Side-chain swaps in a nanobody against bacterial peptide deformylase

The target, peptide deformylase: MYLIHRPSERYPQAPEMDPTLMINPSFEPLSETQEKDWEGCLSIPGIRAKVPRYTQIKVSYTDTLGKLVEQTLDGFVARVFQHEYDHLDGLVYLDRVENNRDIISEQEFAKE

The starting nanobody, numbered sequentially and not by an antibody scheme: EVQLVESGGGLVQAGGSLRLSCVASGITILGDYIAWYRQPPGNERDWVATIDRKSTDYADSVKGRFTVSRDNAKNTLYLQMNSLEPEDTATYYCWDYMYEIWGQGTLVTVSS

Backbone model:
């Protein structure tokens, strides 16, 4: 059983930001469009990296009541989902970095 | 150690103003997707506002009254609250979406 913290569907109207328990989560890209943006992880202190992620995804999971849920995520929310989904496969964001130059220290990130 | 610390809460009369601060340590919040949430007494946590590198977004209930800003040199997020009403009474929290961490909160009480 996986716990993936999902931001609420944030922009329609004052949505709540509650942790969501996602059982057997999966996703598929809704387009081939990817963006690189900065990521970090508490388990890898002192480092940030630009990571390519799909900009739009369709997620599927089972909720705590055994109901199948499907929803579309985009933008940063989609990035966070993909970041956390990789952890289920033993991957961290550094495994997705395309170029070593996309990795910087937290100290250098602070100067951006 | 990574943490977010809110401050600036207090007692204020209706129609008044407060500025809240969220100071980050152990991480740089520059460019992070950061939000303000609030929890009214006896109620669930509600989204208030979000800021990223290029944009801000607000719950309808606070649009035109609340403003989020960032001081990157101080690693600090601000929430300027104007025209406060008793229904704005809550504990206010900041949230970093990438690291998935909350601050401890700061209490705002708006008296009639």
């Amino acid at each position: 059983m996986y716990l993936i913290h999902r931001p609420s569907e944030r922009y329609p109207q004052a949505p709540e930001m509650d942790p969501t328990l996602m059982i057997n989560p999966s996703f598929e890209p809704l387009s081939e469009t990817q963006e690189k943006d900065w990521e970090g992880c508490l388990s890898i202190p002192g480092i940030r990296a630009k990571v390519p992620r799909y900009t739009q995804i369709k997620v599927s999971y089972t909720d705590t009541l055994g109901k199948l849920v499907e929803q579309t995520l985009d933008g940063f929310v989609a990035r966070v989902f993909q970041h956390e989904y990789d952890h289920l496969d033993g991957l961290v964001y550094l495994d997705r970095v395309e170029n070593n130059r996309d990795i910087i220290s937290e100290q250098e990130f602070a100067k951006e | 150690e990574v943490q977010l610390v809110e401050s600036g809460g207090g007692l204020v009369q209706a129609g008044g103003s407060l500025r809240l601060s969220c100071v980050a340590s152990g991480i740089t919040i520059l460019g992070d997707y950061i939000a303000w949430y609030r929890q009214p007494p006896g109620n669930e946590r509600d989204w208030v506002a979000t800021i990223d590198r290029k944009s801000t977004d607000y719950a309808d209930s606070v649009k035109g009254r609340f403003t989020v800003s960032r001081d990157n040199a101080k690693n600090t997020l601000y929430l300027q609250m104007n025209s406060l009403e008793p229904e704005d009474t809550a504990t206010y929290y900041c949230w970093d979406y990438m690291y998935e961490i909350w601050g401890q909160g700061t209490l705002v009480t708006v008296s009639s």

All structures and all gains or losses in binding described here are computed predictions, and none has been checked by experiment.

Round 1. What does Y33H, in the binder's CDR1, do to the starting design? Result: The variant is about as good a predicted binder as before. Histidine rests against the target's helical F76 just as tyrosine does, which suggests that either flat ring can cover this aromatic surface here. The starting design remains the parent sequence, the one on which the next swaps are made.

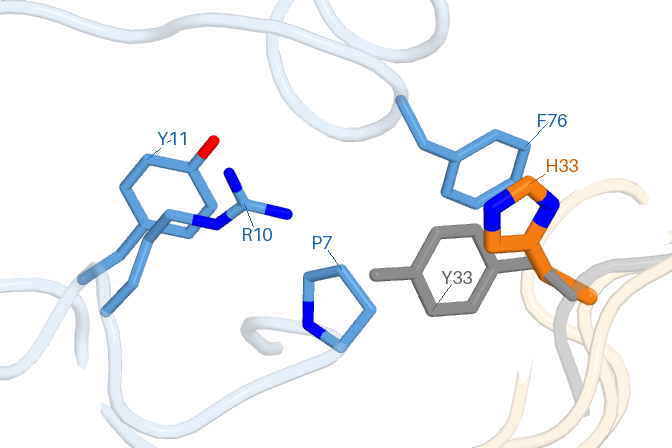
Y33H near the target's F76 and Y11, with the old side chain gray, the new one orange and target residues blue. The close-ups each come from a single predicted structure, whose polar contacts are dashed; the discussion ignores those that don't recur across predictions.

Round 2. How does D32M/Y97W, spanning CDR1 and CDR3, compare with the parent sequence? Result: It is a poorer predicted binder and is dropped. In the parent sequence, D32 forms a salt bridge with the target's R48, and Y97 lies against the target's M17 and F76. The variant cannot be placed reliably, so its contacts are unknown. Losing the charge, enlarging the ring or both could be responsible.

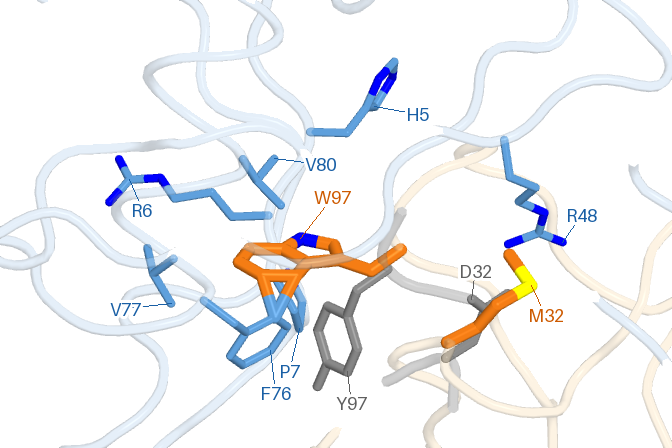
D32M/Y97W, with the target's R48, F76 and R6.

Round 3. What happens with L30K in CDR1? Result: An equally good predicted binder, more or less, so the parent sequence stays. Leucine touches E112 at the end of the target chain. Lysine keeps that contact and adds a hydrogen bond to the E112 backbone, but the extra bond seems to be worth little.

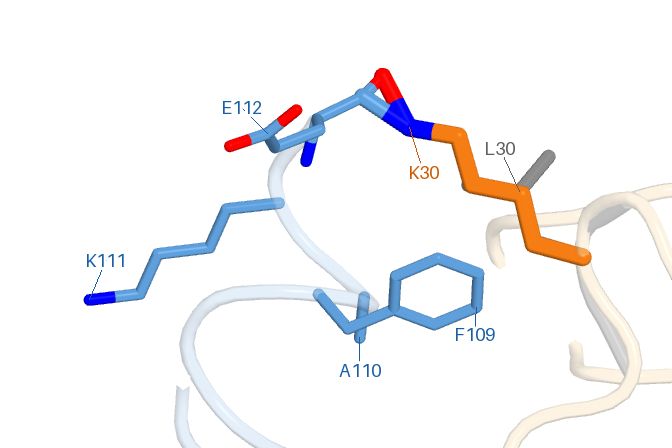
L30K beside target residues F109 to E112.

Round 4. How do the neighboring CDR1 swaps D32G/Y33R fare? Result: They make a poorer predicted binder and are not kept. Glycine cannot replace the salt bridge from D32 to the target's R48, and arginine puts a flexible, charged chain where a ring met the target's F76. Either could hurt, but the variant's placement is too uncertain to tell.

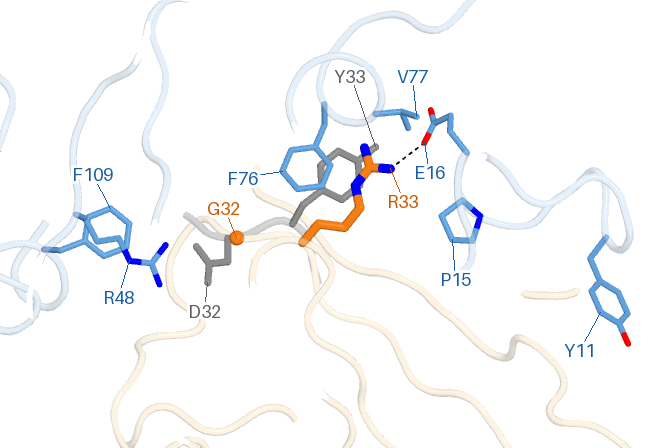
D32G/Y33R, with the target's R48, F76 and Y11.

Round 5. What comes of G31H/Y33H, also in CDR1? Result: This is a better predicted binder and becomes the parent sequence. G31 has no lasting contact, whereas H31 reaches the target's F109 and E112, and H33 stays on the target's F76. The binder's I101 also gains the target's L42, while L30 loses its hold on E112. Since Y33H alone changed little, the gain probably comes from the new ring at 31, alone or in concert with H33.

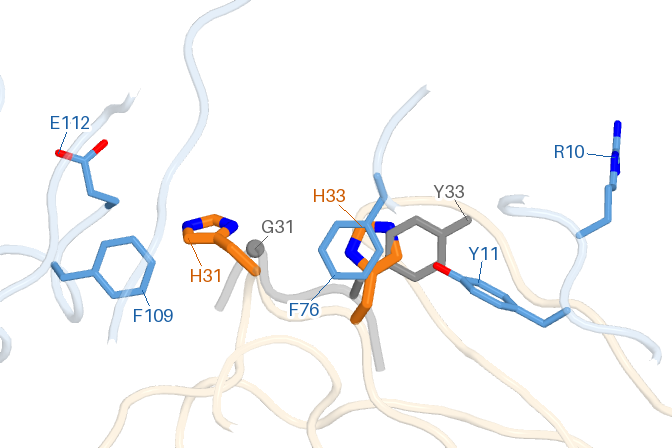
G31H/Y33H, with the target's F109, E112 and F76.

Round 6. What is the effect of H31P/R53L, in CDR1 and CDR2? Result: The pair yields a poorer predicted binder and is set aside. P31 gives up the histidine's contacts with the target's F109 and E112, and L53 loses arginine's salt bridge to the target's D37. The binder shifts: its D32 trades the target's R48 for R6, and its Y99 loses a hydrogen bond to R48. New contacts from L30 to the target's F109 and from D32 to its F76 apparently do not compensate.

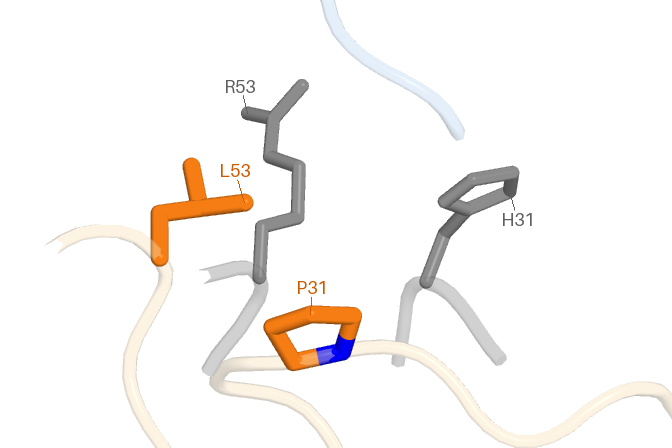
H31P/R53L, with the old binder laid onto the new pose and no target residue near enough to draw.

Round 7. How does the design respond to Y99D in CDR3? Result: It becomes a much poorer predicted binder, and the swap is discarded. Y99 lies along the target's G40, C41 and L42 loop, and both touches and hydrogen-bonds to the target's R48. With aspartate, no dependable binding arrangement emerges. A short, charged side chain probably suits this largely nonpolar patch badly, even with an arginine nearby.

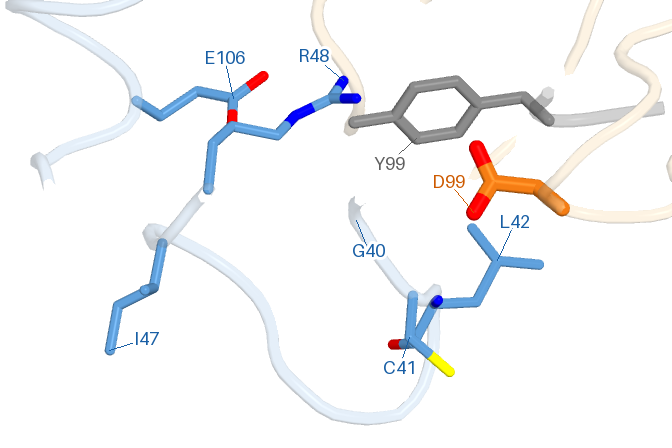
Y99D, with the target's G40, C41, L42 and R48.

Round 8. Where does T50S/R53Y, in CDR2, leave the design? Result: It ends up a poorer predicted binder, so the parent sequence stands. Neither threonine nor serine at 50 keeps in contact with the target. Y53 loses arginine's salt bridge to the target's D37, finds no replacement, and the binder shifts. That lost charge pair, shared with round 6, is the likelier cause, though R53 is not changed alone.

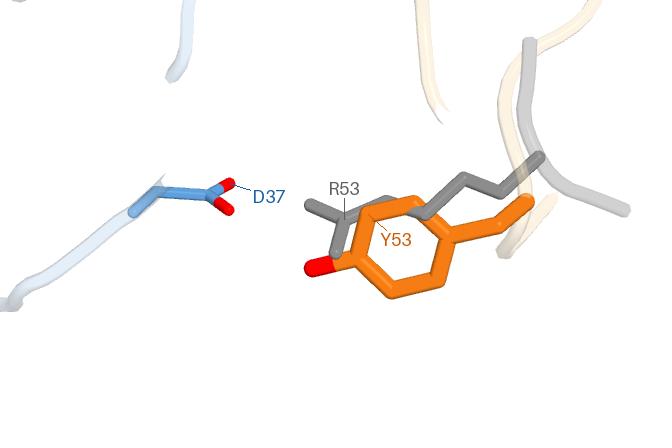
R53Y and the target's D37.

Round 9. What does Y99M do in CDR3? Result: Methionine gives a better predicted binder, which takes over as the parent sequence. It keeps the contacts with the target's G40, C41 and L42 while giving up those with R48, hydrogen bond included. The binder resettles, bringing its W47 against the target's R6 and its Y97 against the target's I4. Taken with Y99D, this suggests that nonpolar coverage of the loop matters more than a polar link to R48.

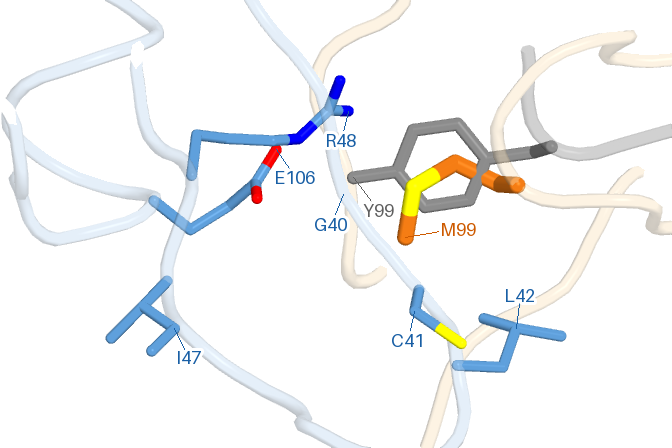
Y99M, with the target's G40, C41, L42 and R48.

Round 10. How does T28Y/D52E, in CDR1 and CDR2, turn out? Result: The outcome is a far poorer predicted binder, which is not carried forward. In the parent sequence, T28 hydrogen-bonds through its backbone to the target's R48 and E106 and touches helical F109 and A110, while D52 has no consistent partner. The variant has no trustworthy placement, so contacts cannot show which swap is at fault.

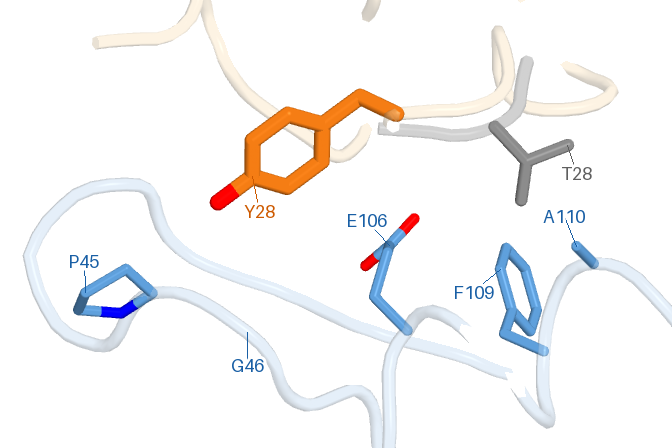
T28Y near the target's E106, F109 and A110, with the variant laid onto the earlier design's pose.

Round 11. And T28Y by itself? Result: It is neither a clearly better nor a poorer predicted binder, and the parent sequence is unchanged. The backbone hydrogen bonds to the target's R48 and E106 survive, as they need no particular side chain. Tyrosine leans on the target's E106 and A110 instead of F109 and A110, and the binder's M98 loses the target's G40. The loss in round 10 therefore points to D52E or the combination.

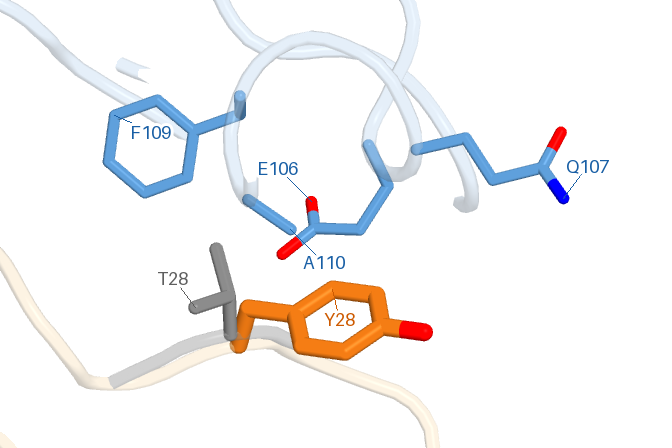
T28Y beside the target's E106, F109 and A110.

Round 12. What about T28Y/I34M, both in CDR1? Result: Together they make a much poorer predicted binder and are dropped. The variant's position on the target is unresolved, so it is unclear whether the backbone bonds from 28 persist. I34 makes no regular target contact, yet T28Y alone was tolerated. Methionine at 34 may disturb the support beneath CDR1, perhaps only alongside Y28, but the contacts do not explain it.

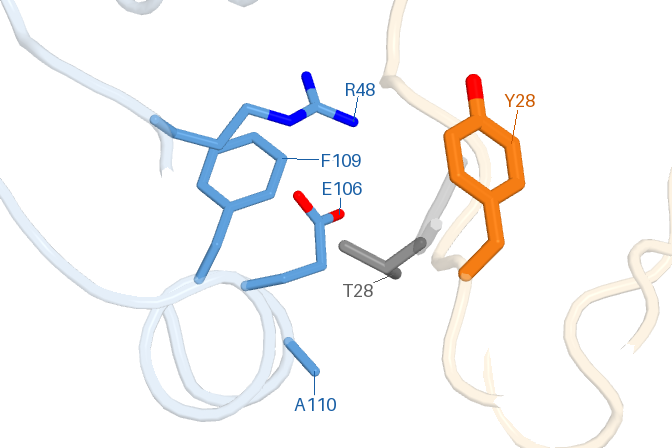
T28Y near the target's R48, E106, F109 and A110, with the variant laid onto the earlier design's pose.

Round 13. What follows from H33Y, which restores the original CDR1 residue? Result: A poorer predicted binder, so H33 stays. Both rings touch the target's F76, but with tyrosine the binder's framework W47 loses the target's R6, while its R45 meets the target's M17. The two residues were about equal in round 1, so the smaller ring's advantage seems to depend on the swaps made since.

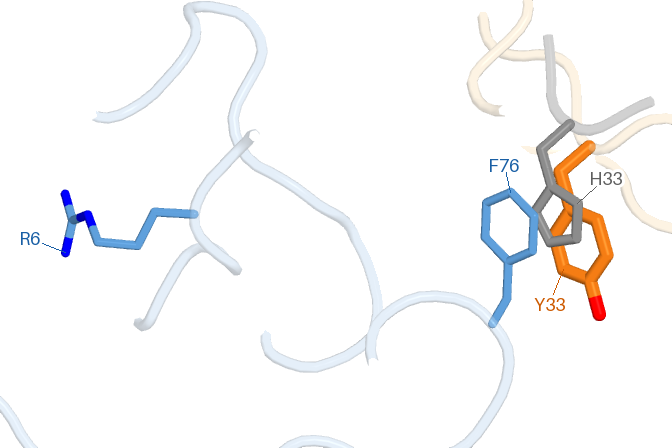
H33Y, with the target's F76 and R6.

Round 14. How does T28Y/L30G, within CDR1, compare? Result: The variant is a better predicted binder and is the new parent sequence. Y28 keeps the backbone bonds to the target's R48 and E106 and, like threonine, touches both F109 and A110. L30 only grazes the target's A110 and E112, so glycine gives up little. It may supply room or flexibility for the tyrosine, but L30G is not tested alone and could account for the gain itself.

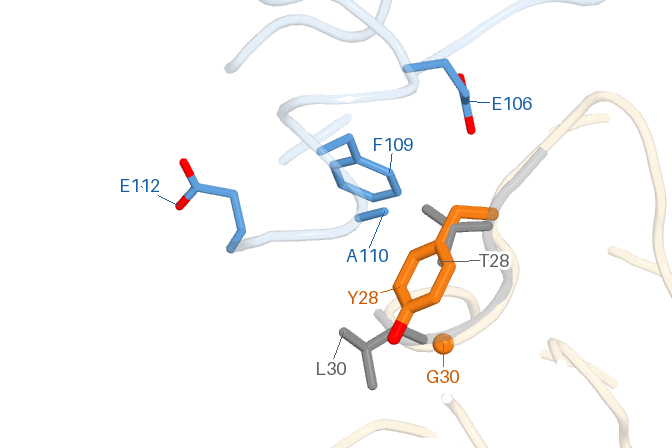
T28Y/L30G, with the target's E106, F109, A110 and E112.

Round 15. What does D32G/R53A, in CDR1 and CDR2, bring? Result: It produces a poorer predicted binder and is rejected. The salt bridges from D32 to the target's R48 and from R53 to the target's D37 both vanish, and the small replacements reach nothing. The binder's I27 also loses the target's E106, and its M98 loses the target's H83. The charge pairs probably help hold the loops in place, though their shares cannot be separated.

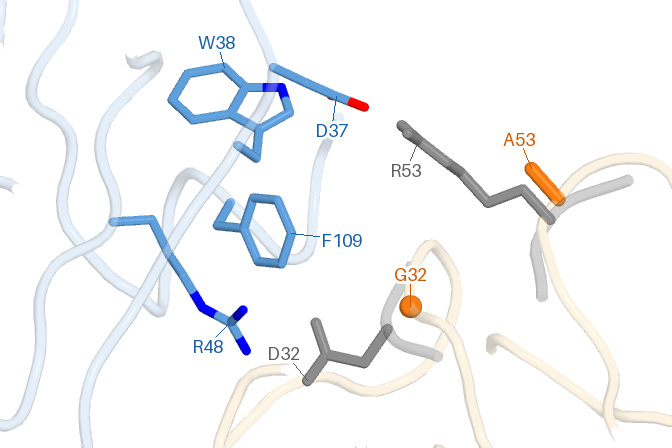
D32G/R53A, with the target's R48 and D37.

Round 16. How does H33Y/E100Y, in CDR1 and CDR3, do? Result: This variant is a poorer predicted binder, and the parent sequence is retained. E100 sits near the like charge of the target's E84. Y100 removes that pairing, touches the target's V80 and E84, and hydrogen-bonds to the backbone of the target's Y2 and I4. Y33 still meets the target's F76, but M98 loses the target's H83. H33Y alone was unfavorable in round 13, so the value of E100Y remains open.

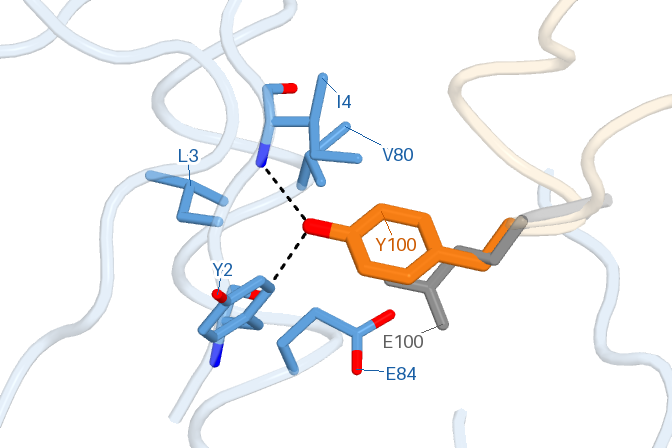
E100Y, with the target's Y2, I4, V80 and E84.

The best design overall comes from round 14 and carries T28Y/L30G/G31H/Y33H/Y99M. It is a far better predicted binder than the start, with a confidently modelled interface.

Its sequence: EVQLVESGGGLVQAGGSLRLSCVASGIYIGHDHIAWYRQPPGNERDWVATIDRKSTDYADSVKGRFTVSRDNAKNTLYLQMNSLEPEDTATYYCWDYMMEIWGQGTLVTVSS

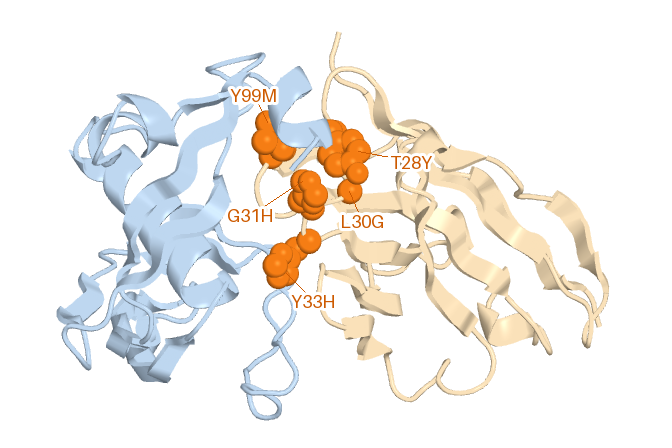
The final complex, with the target pale blue, the binder pale orange and side chains that differ from the start as orange spheres.

What does this target want from a binder? The predictions favor a flexible, nonpolar methionine at binder position 99 along the target's G40 to L42 loop, with V2 and I101 also covering L42. Beside it, the binder's Y97 and M98 meet the target's F76, and W95, Y97 and W102 gather around the target's I4. In CDR1 they favor backbone hydrogen bonds from position 28 to the target's R48 and E106, with tyrosine there when glycine is at 30. Compact histidine rings suit 31, against the target's F109 and E112, and 33, against its F76.

The predictions also favor keeping an acid at binder position 32 for the target's R48 and a base at 53 for its D37. Every variant lacking either fares worse, although each carries a second swap. They argue against aspartate at 99, tyrosine at 33 in the later designs, and D52E or I34M alongside Y28, even though positions 52 and 34 make no lasting contact with the target.